# Reading a nanobody interface with a DUF2087 protein

A glutamate at the end of a helix marks this site on a DUF2087 domain-containing protein from an unclassified Clostridium. All three binding loops of the starting nanobody reach it. The structures and effects described here all come from computation, not from experiment.

Target sequence: MKNDYKVTEKERENVLRGCFRLEGGLKLKSFPVKEKKKIIVLEIIANEFNPSNTYSEKEINEIIKNISDDYVFIRRCLIEYGFLDRTRNGSDYWVKKR

Starting nanobody: QVQLVESGGGLVQAGDSLTLSCAASGRTSIIKAMGWFRQHPGKEREFVASIILNNGDTYYADSVKGRFTISRDDVKNMVYLQMNSLKPEDTAVYYCAAGLAGIVTSLTEVYDYWGQGTQVTVSS

Predicted starting complex, target first:
Amino acid sequence: MKNDYKVTEKERENVLRGCFRLEGGLKLKSFPVKEKKKIIVLEIIANEFNPSNTYSEKEINEIIKNISDDYVFIRRCLIEYGFLDRTRNGSDYWVKKR
Amino acid sequence: QVQLVESGGGLVQAGDSLTLSCAASGRTSIIKAMGWFRQHPGKEREFVASIILNNGDTYYADSVKGRFTISRDDVKNMVYLQMNSLKPEDTAVYYCAAGLAGIVTSLTEVYDYWGQGTQVTVSS
């Protein structure tokens, strides 16, 4: 699914400027409605995680809270779109290999 | 605060190689991406390359792809730019930049800290 999208640098820059506030760190202004833009937003957020780490749900929430107040929604999207994975009971999260 | 210091610039001939280094000091734990920009005489800064420190993802300007390589040393808080097959048009002041977001991009507003620059001159 996500591997079927070609993302140009111009498209990525448009999402960065339109959906994020960039000064002083990464802040999400608005979550887009178009699917390709959602994927770009989620990819940008996913890069805030270290692929060598395993995270608790609380740790994931704290990282996402720095980016967006709507952290439960963003966390669910990161799982749904395949950027993060977790155990069935939600005890551990990690960056899904691409 | 974060301080960035570039080194490794100099005068070389076309076809030569050169390695630039960028040392980060201060509160380096907040840095999530680093990159290189360059400024030709009389022109605005242009993007060269960047790397996300957490995962090693890189991004290159088309004009340097295949010739330049960005890399990192997390232990030393260093980022390097290996420049091969240098051309006279690579002559510029090269700036190290660091950002608080884990993004590889040519957008300068993502980079919150900048070095003072190091001169690279490539003669014919």
């Amino acid at each position: 699914m996500k591997n079927d999208y070609k993302v140009t640098e111009k498209e990525r820059e448009n999402v960065l400027r339109g959906c994020f506030r960039l000064e002083g760190g990464l802040k999400l202004k608005s979550f887009p409605v178009k699917e390709k833009k959602k994927i770009i937003v989620l990819e940008i957020i996913a890069n805030e995680f270290n692929p060598s780490n395993t995270y608790s749900e609380k740790e994931i929430n704290e990282i996402i809270k720095n980016i967006s107040d709507d952290y439960v929604f963003i966390r669910r999207c990161l799982i749904e779109y395949g950027f993060l994975d977790r155990t069935r009971n939600g005890s551990d999260y990690w960056v899904k290999k691409r | 605060q974060v301080q960035l210091v570039e080194s490794g610039g100099g005068l070389v001939q076309a076809g030569d190689s050169l390695t630039l280094s960028c040392a980060a000091s201060g509160r380096t734990s907040i840095i999530k991406a680093m990159g290189w920009f360059r400024q030709h005489p009389g022109k605005e800064r242009e993007f060269v390359a960047s790397i996300i420190l957490n995962n090693g993802d890189t991004y290159y300007a088309d004009s340097v792809k295949g010739r330049f390589t960005i890399s990192r040393d997390d232990v030393k808080n260093m980022v390097y730019l290996q420049m091969n097959s240098l051309k006279p048009e690579d002559t510029a002041v090269y700036y190290c930049a660091a950002g608080l977001a884990g993004i590889v991009t040519s957008l300068t507003e993502v980079y919150d800290y900048w070095g003072q620059g190091t001169q690279v001159t490539v003669s014919s």

Numbering runs sequentially along each chain, with no antibody scheme. The glutamate is target E48, which meets binder K32 in CDR1, N54 in CDR2 and G102 in CDR3. CDR2 also covers target N47, N50 and P51. CDR3 spreads over a hydrophobic patch of target L16, L22, L26 and I44, bordered by charged E9, E13 and R17.

Each candidate adds substitutions to the reference, the best nanobody so far, and is compared with it. The starting design is the first reference.

## V110L

Does predicted binding go up, go down or stay flat after V110L? Down, by a lot.

In CDR3, valine touches target L22, and the longer leucine reaches L16 too. However, binder L100 and D112 lose target G24, and binder N54 loses its hydrogen bond to the E48 backbone. These losses may outweigh the added hydrophobic contact, and the substitution is dropped.

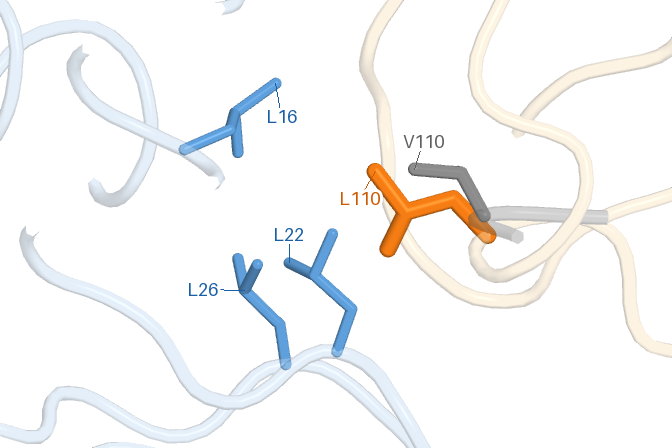
V110L beside target L16, L22 and L26, with the old side chain gray, the new one orange and target residues blue. Each close-up shows one of several predicted models, with close polar atoms joined by dashes; the text follows the consensus of the predictions, so the two can differ.

## N54F, L107I and V110L

Are N54F, L107I and V110L together expected to enhance or reduce affinity? To reduce it.

Binder F54 trades a hydrogen bond for contact along target F49, N50 and P51, while I107 adds target L22 and L110 adds L16. Meanwhile, binder E109 loses L22 and its salt bridge to target R17, and L100 leaves G24. No single substitution can be blamed, and the reference stays.

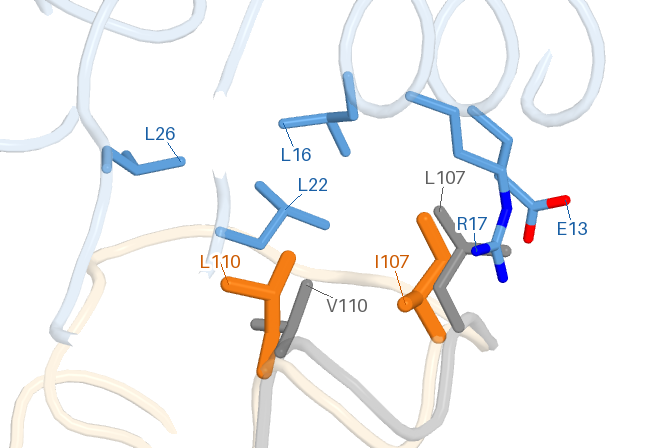
L107I and V110L with target E13, L16, R17, L22 and L26.

## I52T, I103F and T105N

How is predicted binding affected by I52T, I103F and T105N? Very negatively.

In the reference, binder I52 rests against target N47, I103 lies among L16, L26 and I44, and T105 hydrogen-bonds to E9. The candidate cannot be placed reliably, so its contacts are unknown. Phenylalanine might crowd the hydrophobic patch, but that is only a guess.

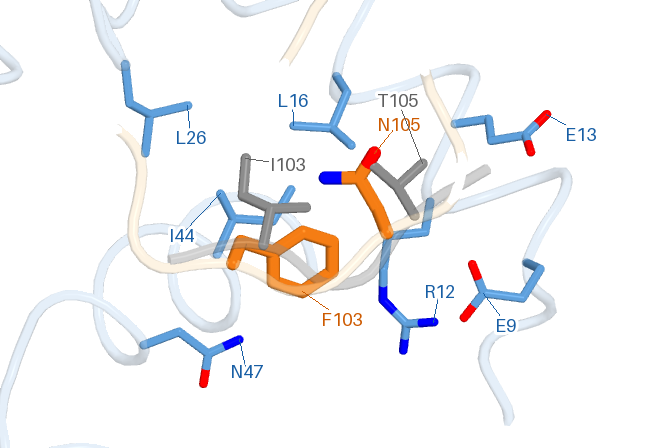
I103F and T105N with target residues including E9, L16, L26 and I44.

## N54K, L100T and A101T

Up, down or flat: where does modelled binding go with N54K, L100T and A101T? Sharply down.

A positive charge replaces the asparagine that bonds to target E48, and polar, branched threonines replace the CDR3 side chains touching target G24 and L26. No trustworthy arrangement of the complex emerges, leaving the cause open.

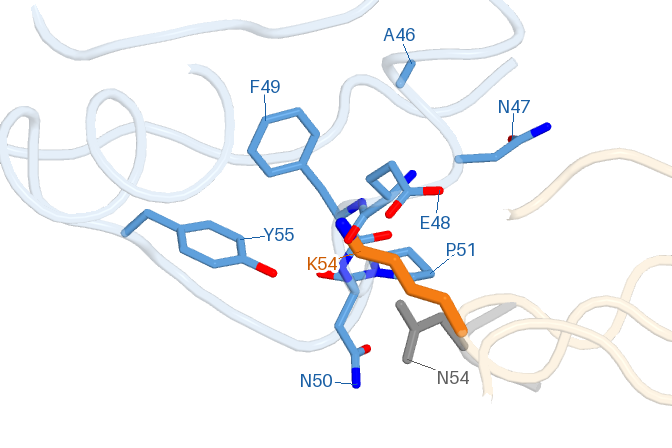
N54K, laid onto the earlier design's pose, near target N47, E48, F49, N50 and P51.

## T105Y, L107R and D112S

Should we expect T105Y, L107R and D112S to enhance or reduce affinity? To reduce it greatly.

Binder T105 and D112 hydrogen-bond to target E9 and the G24 backbone, while L107 lies against E13, L16 and R17. An arginine beside target R17 could be repelled, but without a dependable model of the complex that remains speculation.

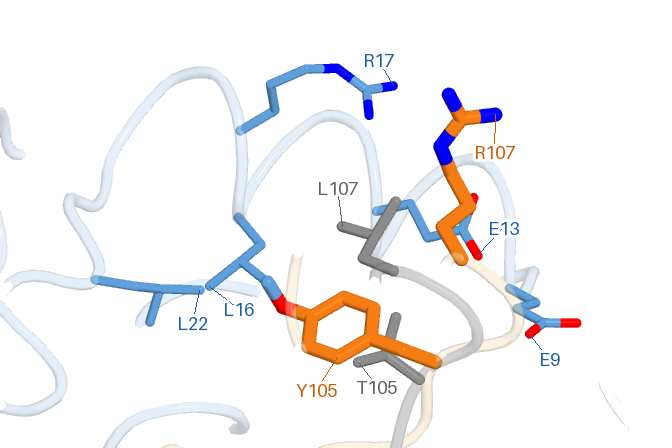
L107R and T105Y with target E9, E13, L16, R17 and L22.

## A101S, S106G and L107I

How do A101S, S106G and L107I affect computed binding? Negatively.

Binder S101 exchanges a nonpolar contact with target L26 for a hydrogen bond to its backbone, and I107 adds L22. Glycine at 106 has no hydroxyl to keep the bond to target E13. Binder E109 also leaves R17 and L22 for E23. The lost polar links may cost more than the gains repay.

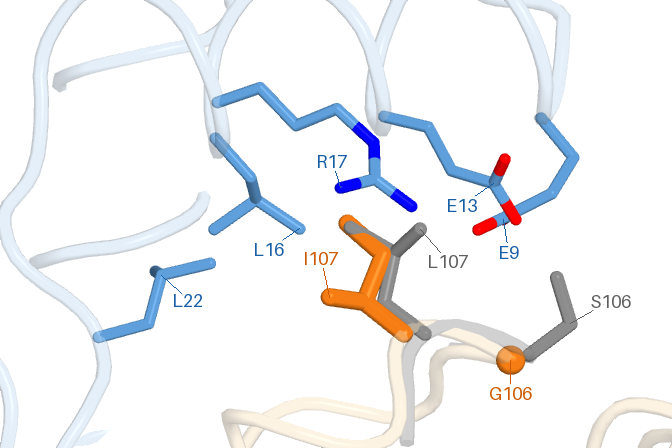
L107I and S106G with target E9, E13, L16, R17 and L22.

## N54F, L100K and V110L

Is predicted binding up, down or flat after N54F, L100K and V110L? Down.

Binder F54 covers target F49 through P51, and L110 reaches L16. Lysine at 100 gives up target G24 and only grazes E48, despite their opposite charges. Binder A101, E109 and D112 lose target L26, L22 and G24 respectively, suggesting a poorer fit of CDR3 along that loop.

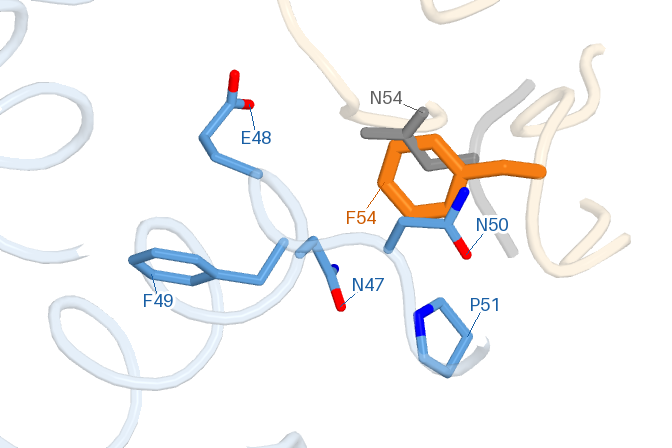
N54F with target N47, E48, F49, N50 and P51.

## N54F

Is N54F alone expected to be affinity-enhancing or affinity-reducing? Neither.

Asparagine bonds to the backbone of target E48 and touches N50. Phenylalanine cannot make that bond, but its ring spreads over E48, F49, N50 and P51. The exchange appears roughly even, and the starting design remains the reference.

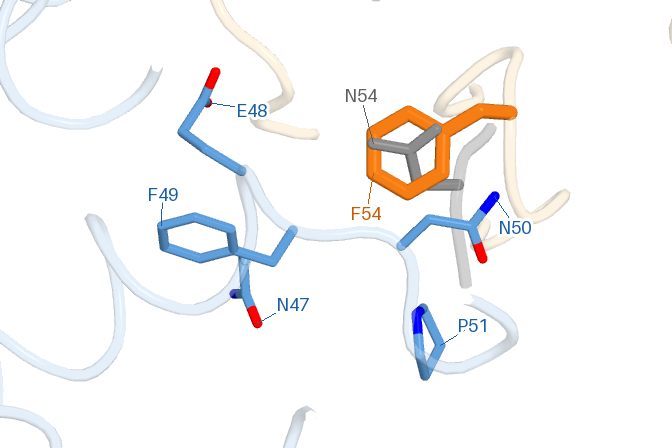
N54F beside the target stretch from N47 to P51.

## I52N

How is predicted binding affected by I52N? Very positively.

This CDR2 isoleucine simply leans on target N47, whereas asparagine hydrogen-bonds to its backbone. Binder N54 gains a bond to that backbone too and settles against E48, though it leaves N50 and binder K32 loses its salt bridge. A small amide seems to suit the polar end of this helix. I52N is carried forward in the new reference.

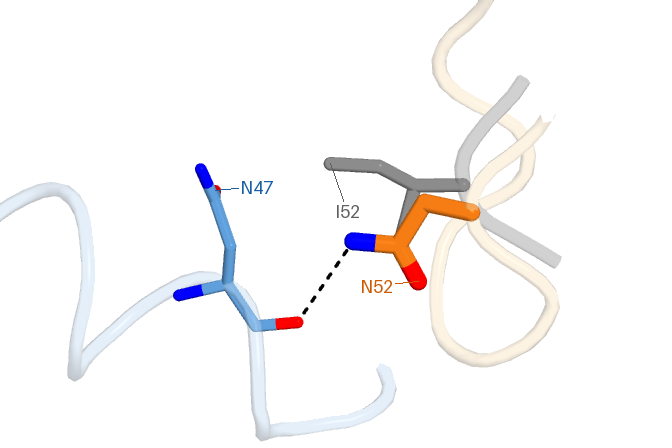
I52N beside target N47.

## N54F, D57N and L100K

Does modelled binding rise, fall or stay flat with N54F, D57N and L100K? It stays about flat.

Binder F54 swaps bonds to the target backbone for contact across E48, F49 and N50, and K32 regains its salt bridge. Position 57 only brushes target N47 either way, while K100 loosens the contact with G24. Gains and losses may cancel, and none of the three is kept.

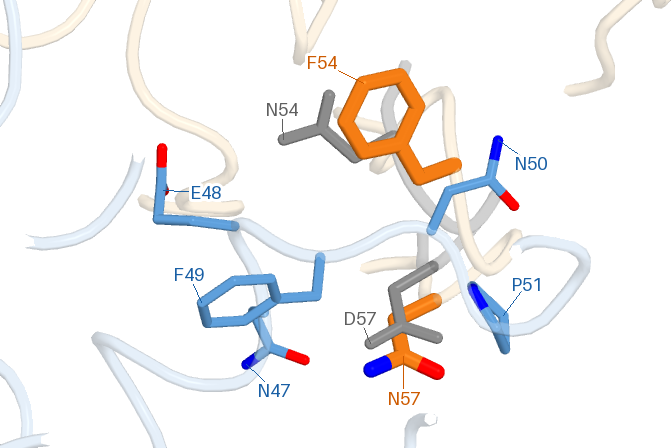
N54F and D57N with target N47 through P51.

## Y59S, L100G and G102S

Are Y59S, L100G and G102S expected to enhance or reduce affinity? To reduce it substantially.

Shrinking binder Y59 removes its contact with target E9, and glycine at 100 merely skims G25 and L26 where leucine touched G24. S102 adds a hydrogen bond to target E48, but binder N52 loses its bond to N47. Removing two large side chains plausibly adds to the damage.

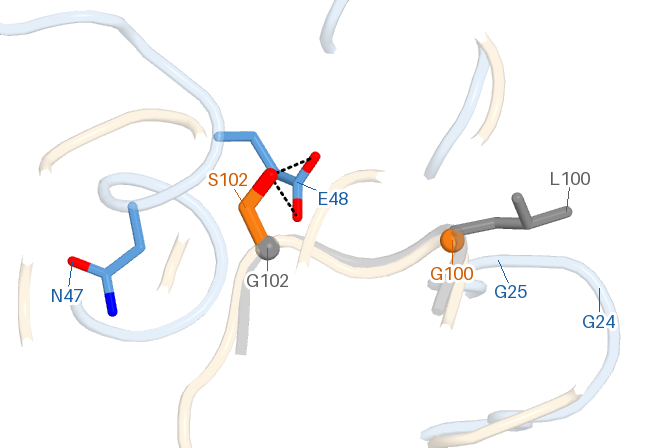
G102S and L100G with target G24, G25, N47 and E48.

## A101M

How does A101M affect predicted binding? Negatively, and by a wide margin.

This CDR3 alanine touches target L26, and methionine extends to L22 and G25 as well. Yet binder D112 loses its bond to the G24 backbone. The longer side chain may disturb the fit against the target loop even while touching more of it.

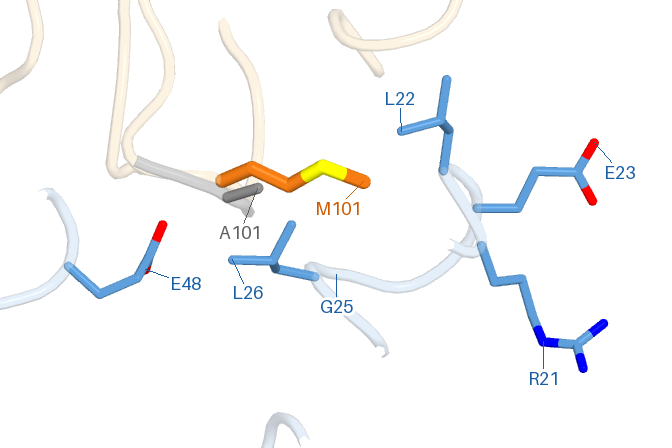
A101M with target residues including L22, E23, G25 and L26.

## G102S

Up, down or flat: what is predicted for binding after G102S alone? Down.

Serine keeps glycine's backbone hydrogen bond to target E48 and adds one from its side chain. In CDR2, however, N52 loses its bond to the target N47 backbone and N54 no longer rests against E48. The new bond apparently comes at the expense of a more useful arrangement nearby.

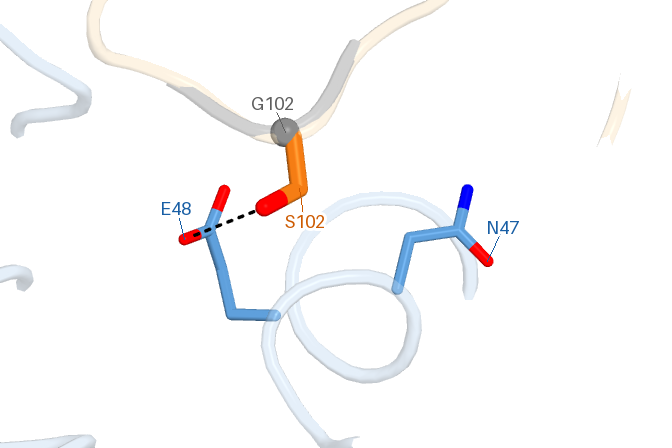
G102S beside target N47 and E48.

## N54F, L107I and V110L with N52 present

Are N54F, L107I and V110L expected to enhance or reduce the affinity of this reference? To enhance it.

Binder F54 gives up bonds to the target backbone and lies across E48, F49 and N50. I107 keeps target E13, L16 and R17, and L110 adds L16 to L22. Binder K32 regains its salt bridge and presses against E48, while N52 gains another bond to N47.

The same trio is unfavorable in the starting design, so its value depends on I52N. Perhaps N52 supplies the polar anchoring that F54 cannot, and this time binder E109 also keeps its salt bridge. All three enter the new reference and share the credit.

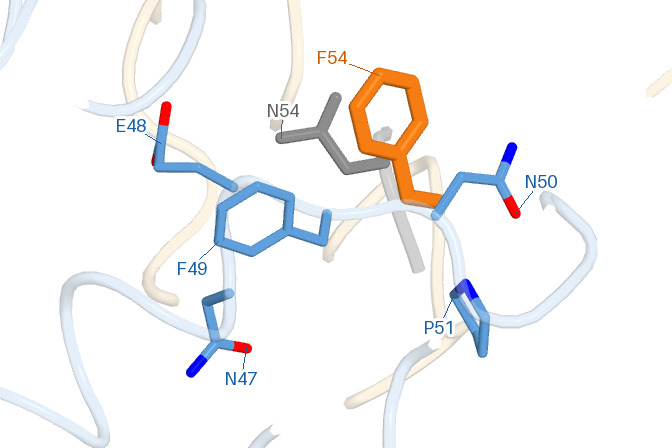
N54F against target N47, E48, F49, N50 and P51.

## I103P

How is computed binding affected by I103P? Very negatively.

In the current reference, this CDR3 isoleucine touches target R12, L16 and I44, whereas proline meets L16 and L26. Binder K32, N52 and L100 also lose contacts. Proline's shorter reach and constrained backbone probably unsettle the loop on the hydrophobic patch.

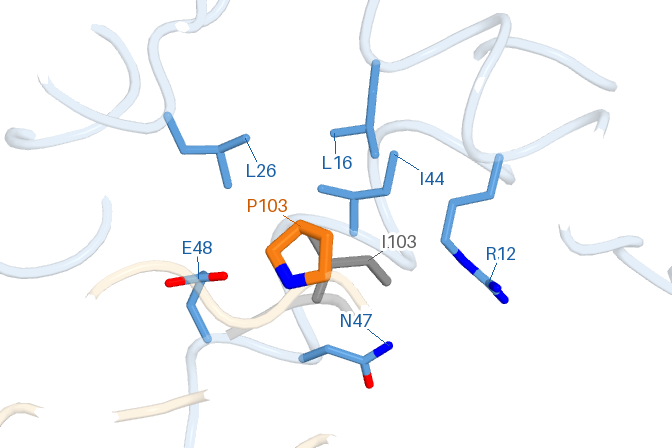
I103P with target residues including R12, L16, L26 and I44.

## F54L, E109D and L110N

Does predicted binding go up, go down or hold level with F54L, E109D and L110N? Far down.

Binder L54 retains only target E48. D109 keeps its negative charge but loses target R17 and L22, presumably because it is shorter. Polar N110 gives up hydrophobic L16. Each substitution sheds contact, and their separate costs cannot be untangled.

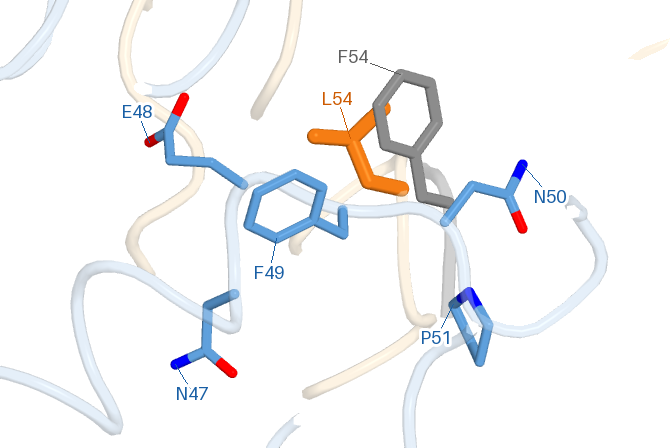
F54L with target N47 through P51.

## A101V

Is A101V expected to be affinity-enhancing or affinity-reducing? Reducing.

Valine adds target G25 to L26, and binder T105 gains a bond to E9. But binder L100 leaves G25, K32 sits less closely against E48, and D112 loses its bond to G24, as it does with methionine. Even modest extra bulk seems unwelcome at 101.

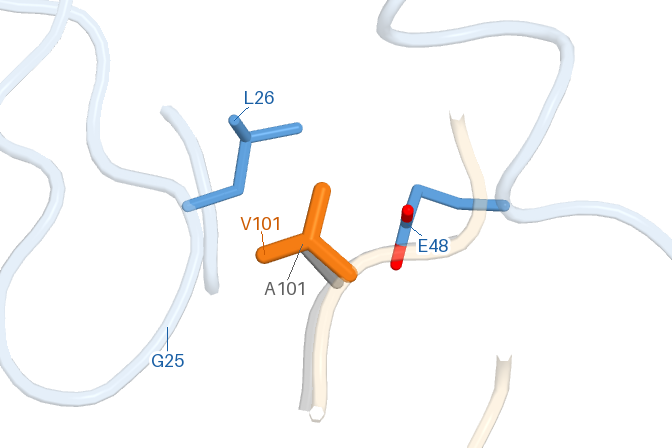
A101V with target G25, L26 and E48.

## F54H

How does F54H affect modelled binding? Very negatively.

Phenylalanine spans target E48, F49 and N50, but histidine keeps only N50, and binder K32 loses its close packing with E48. A smaller, more polar ring appears unable to cover this surface.

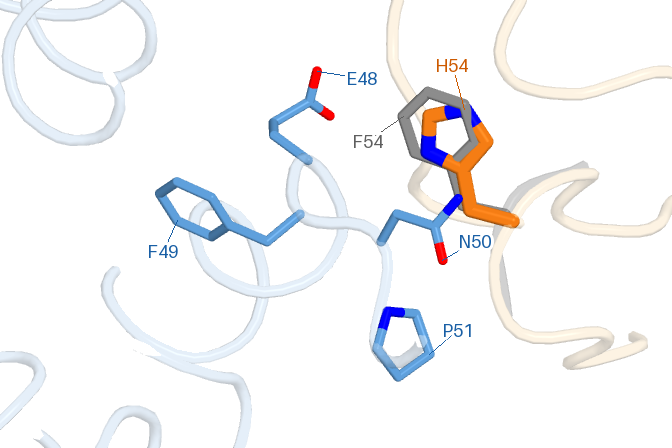
F54H beside target N47, E48, F49, N50 and P51.

## F54K

Is predicted binding up, down or flat after F54K? Steeply down.

Lysine might look like a partner for target E48, but it makes only glancing contact from N47 to P51. Binder K32, N52 and L100 lose contacts too. A flexible, charged chain seems a poor replacement for the broad ring, and the reference stands.

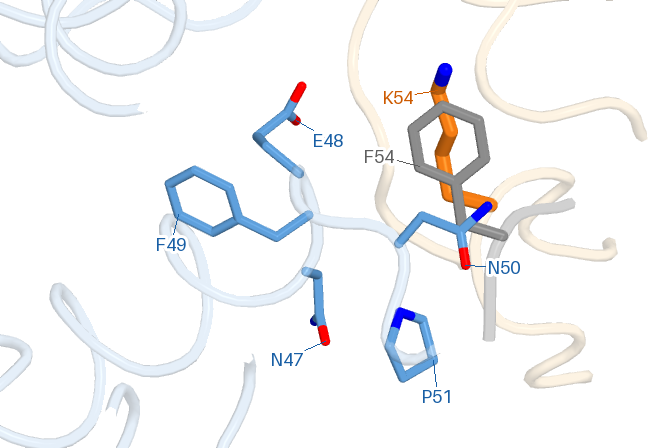
F54K beside the target stretch from N47 to P51.

## What the target asks of a binder

The best design overall carries I52N, N54F, L107I and V110L. It is predicted to bind far better than the start, and its interface is modelled with confidence.

Final nanobody: QVQLVESGGGLVQAGDSLTLSCAASGRTSIIKAMGWFRQHPGKEREFVASINLFNGDTYYADSVKGRFTISRDDVKNMVYLQMNSLKPEDTAVYYCAAGLAGIVTSITELYDYWGQGTQVTVSS

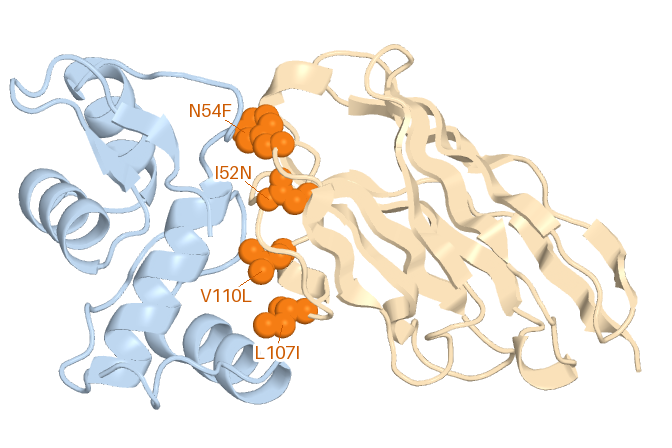
The final complex, with the target pale blue, the binder pale orange and side chains that differ from the start as orange spheres.

Around target N47 and E48, the predictions favor well-placed polar groups. Asparagine at binder position 52 is the clearest single gain, and it works alongside hydrogen bonds from N55 and the G102 backbone and a salt bridge from K32. At 54, phenylalanine does much better than histidine or lysine in the final setting, although alone it only matches the original asparagine.

Over the target's hydrophobic patch, the favored design places aliphatic side chains: I103, I107 and L110, with L100 and a small A101 along the loop. At the rim, binder Y59 touches target E9, S106 bonds to E13, E109 pairs with R17 and D112 bonds to the G24 backbone.

The predictions argue against enlarging A101 or G102, putting proline at 103, or trimming several contacting side chains at once. They favor added contact when the surrounding hydrogen bonds and salt bridges survive, so a set of substitutions that loses in one design can be worth retrying after a neighbor changes.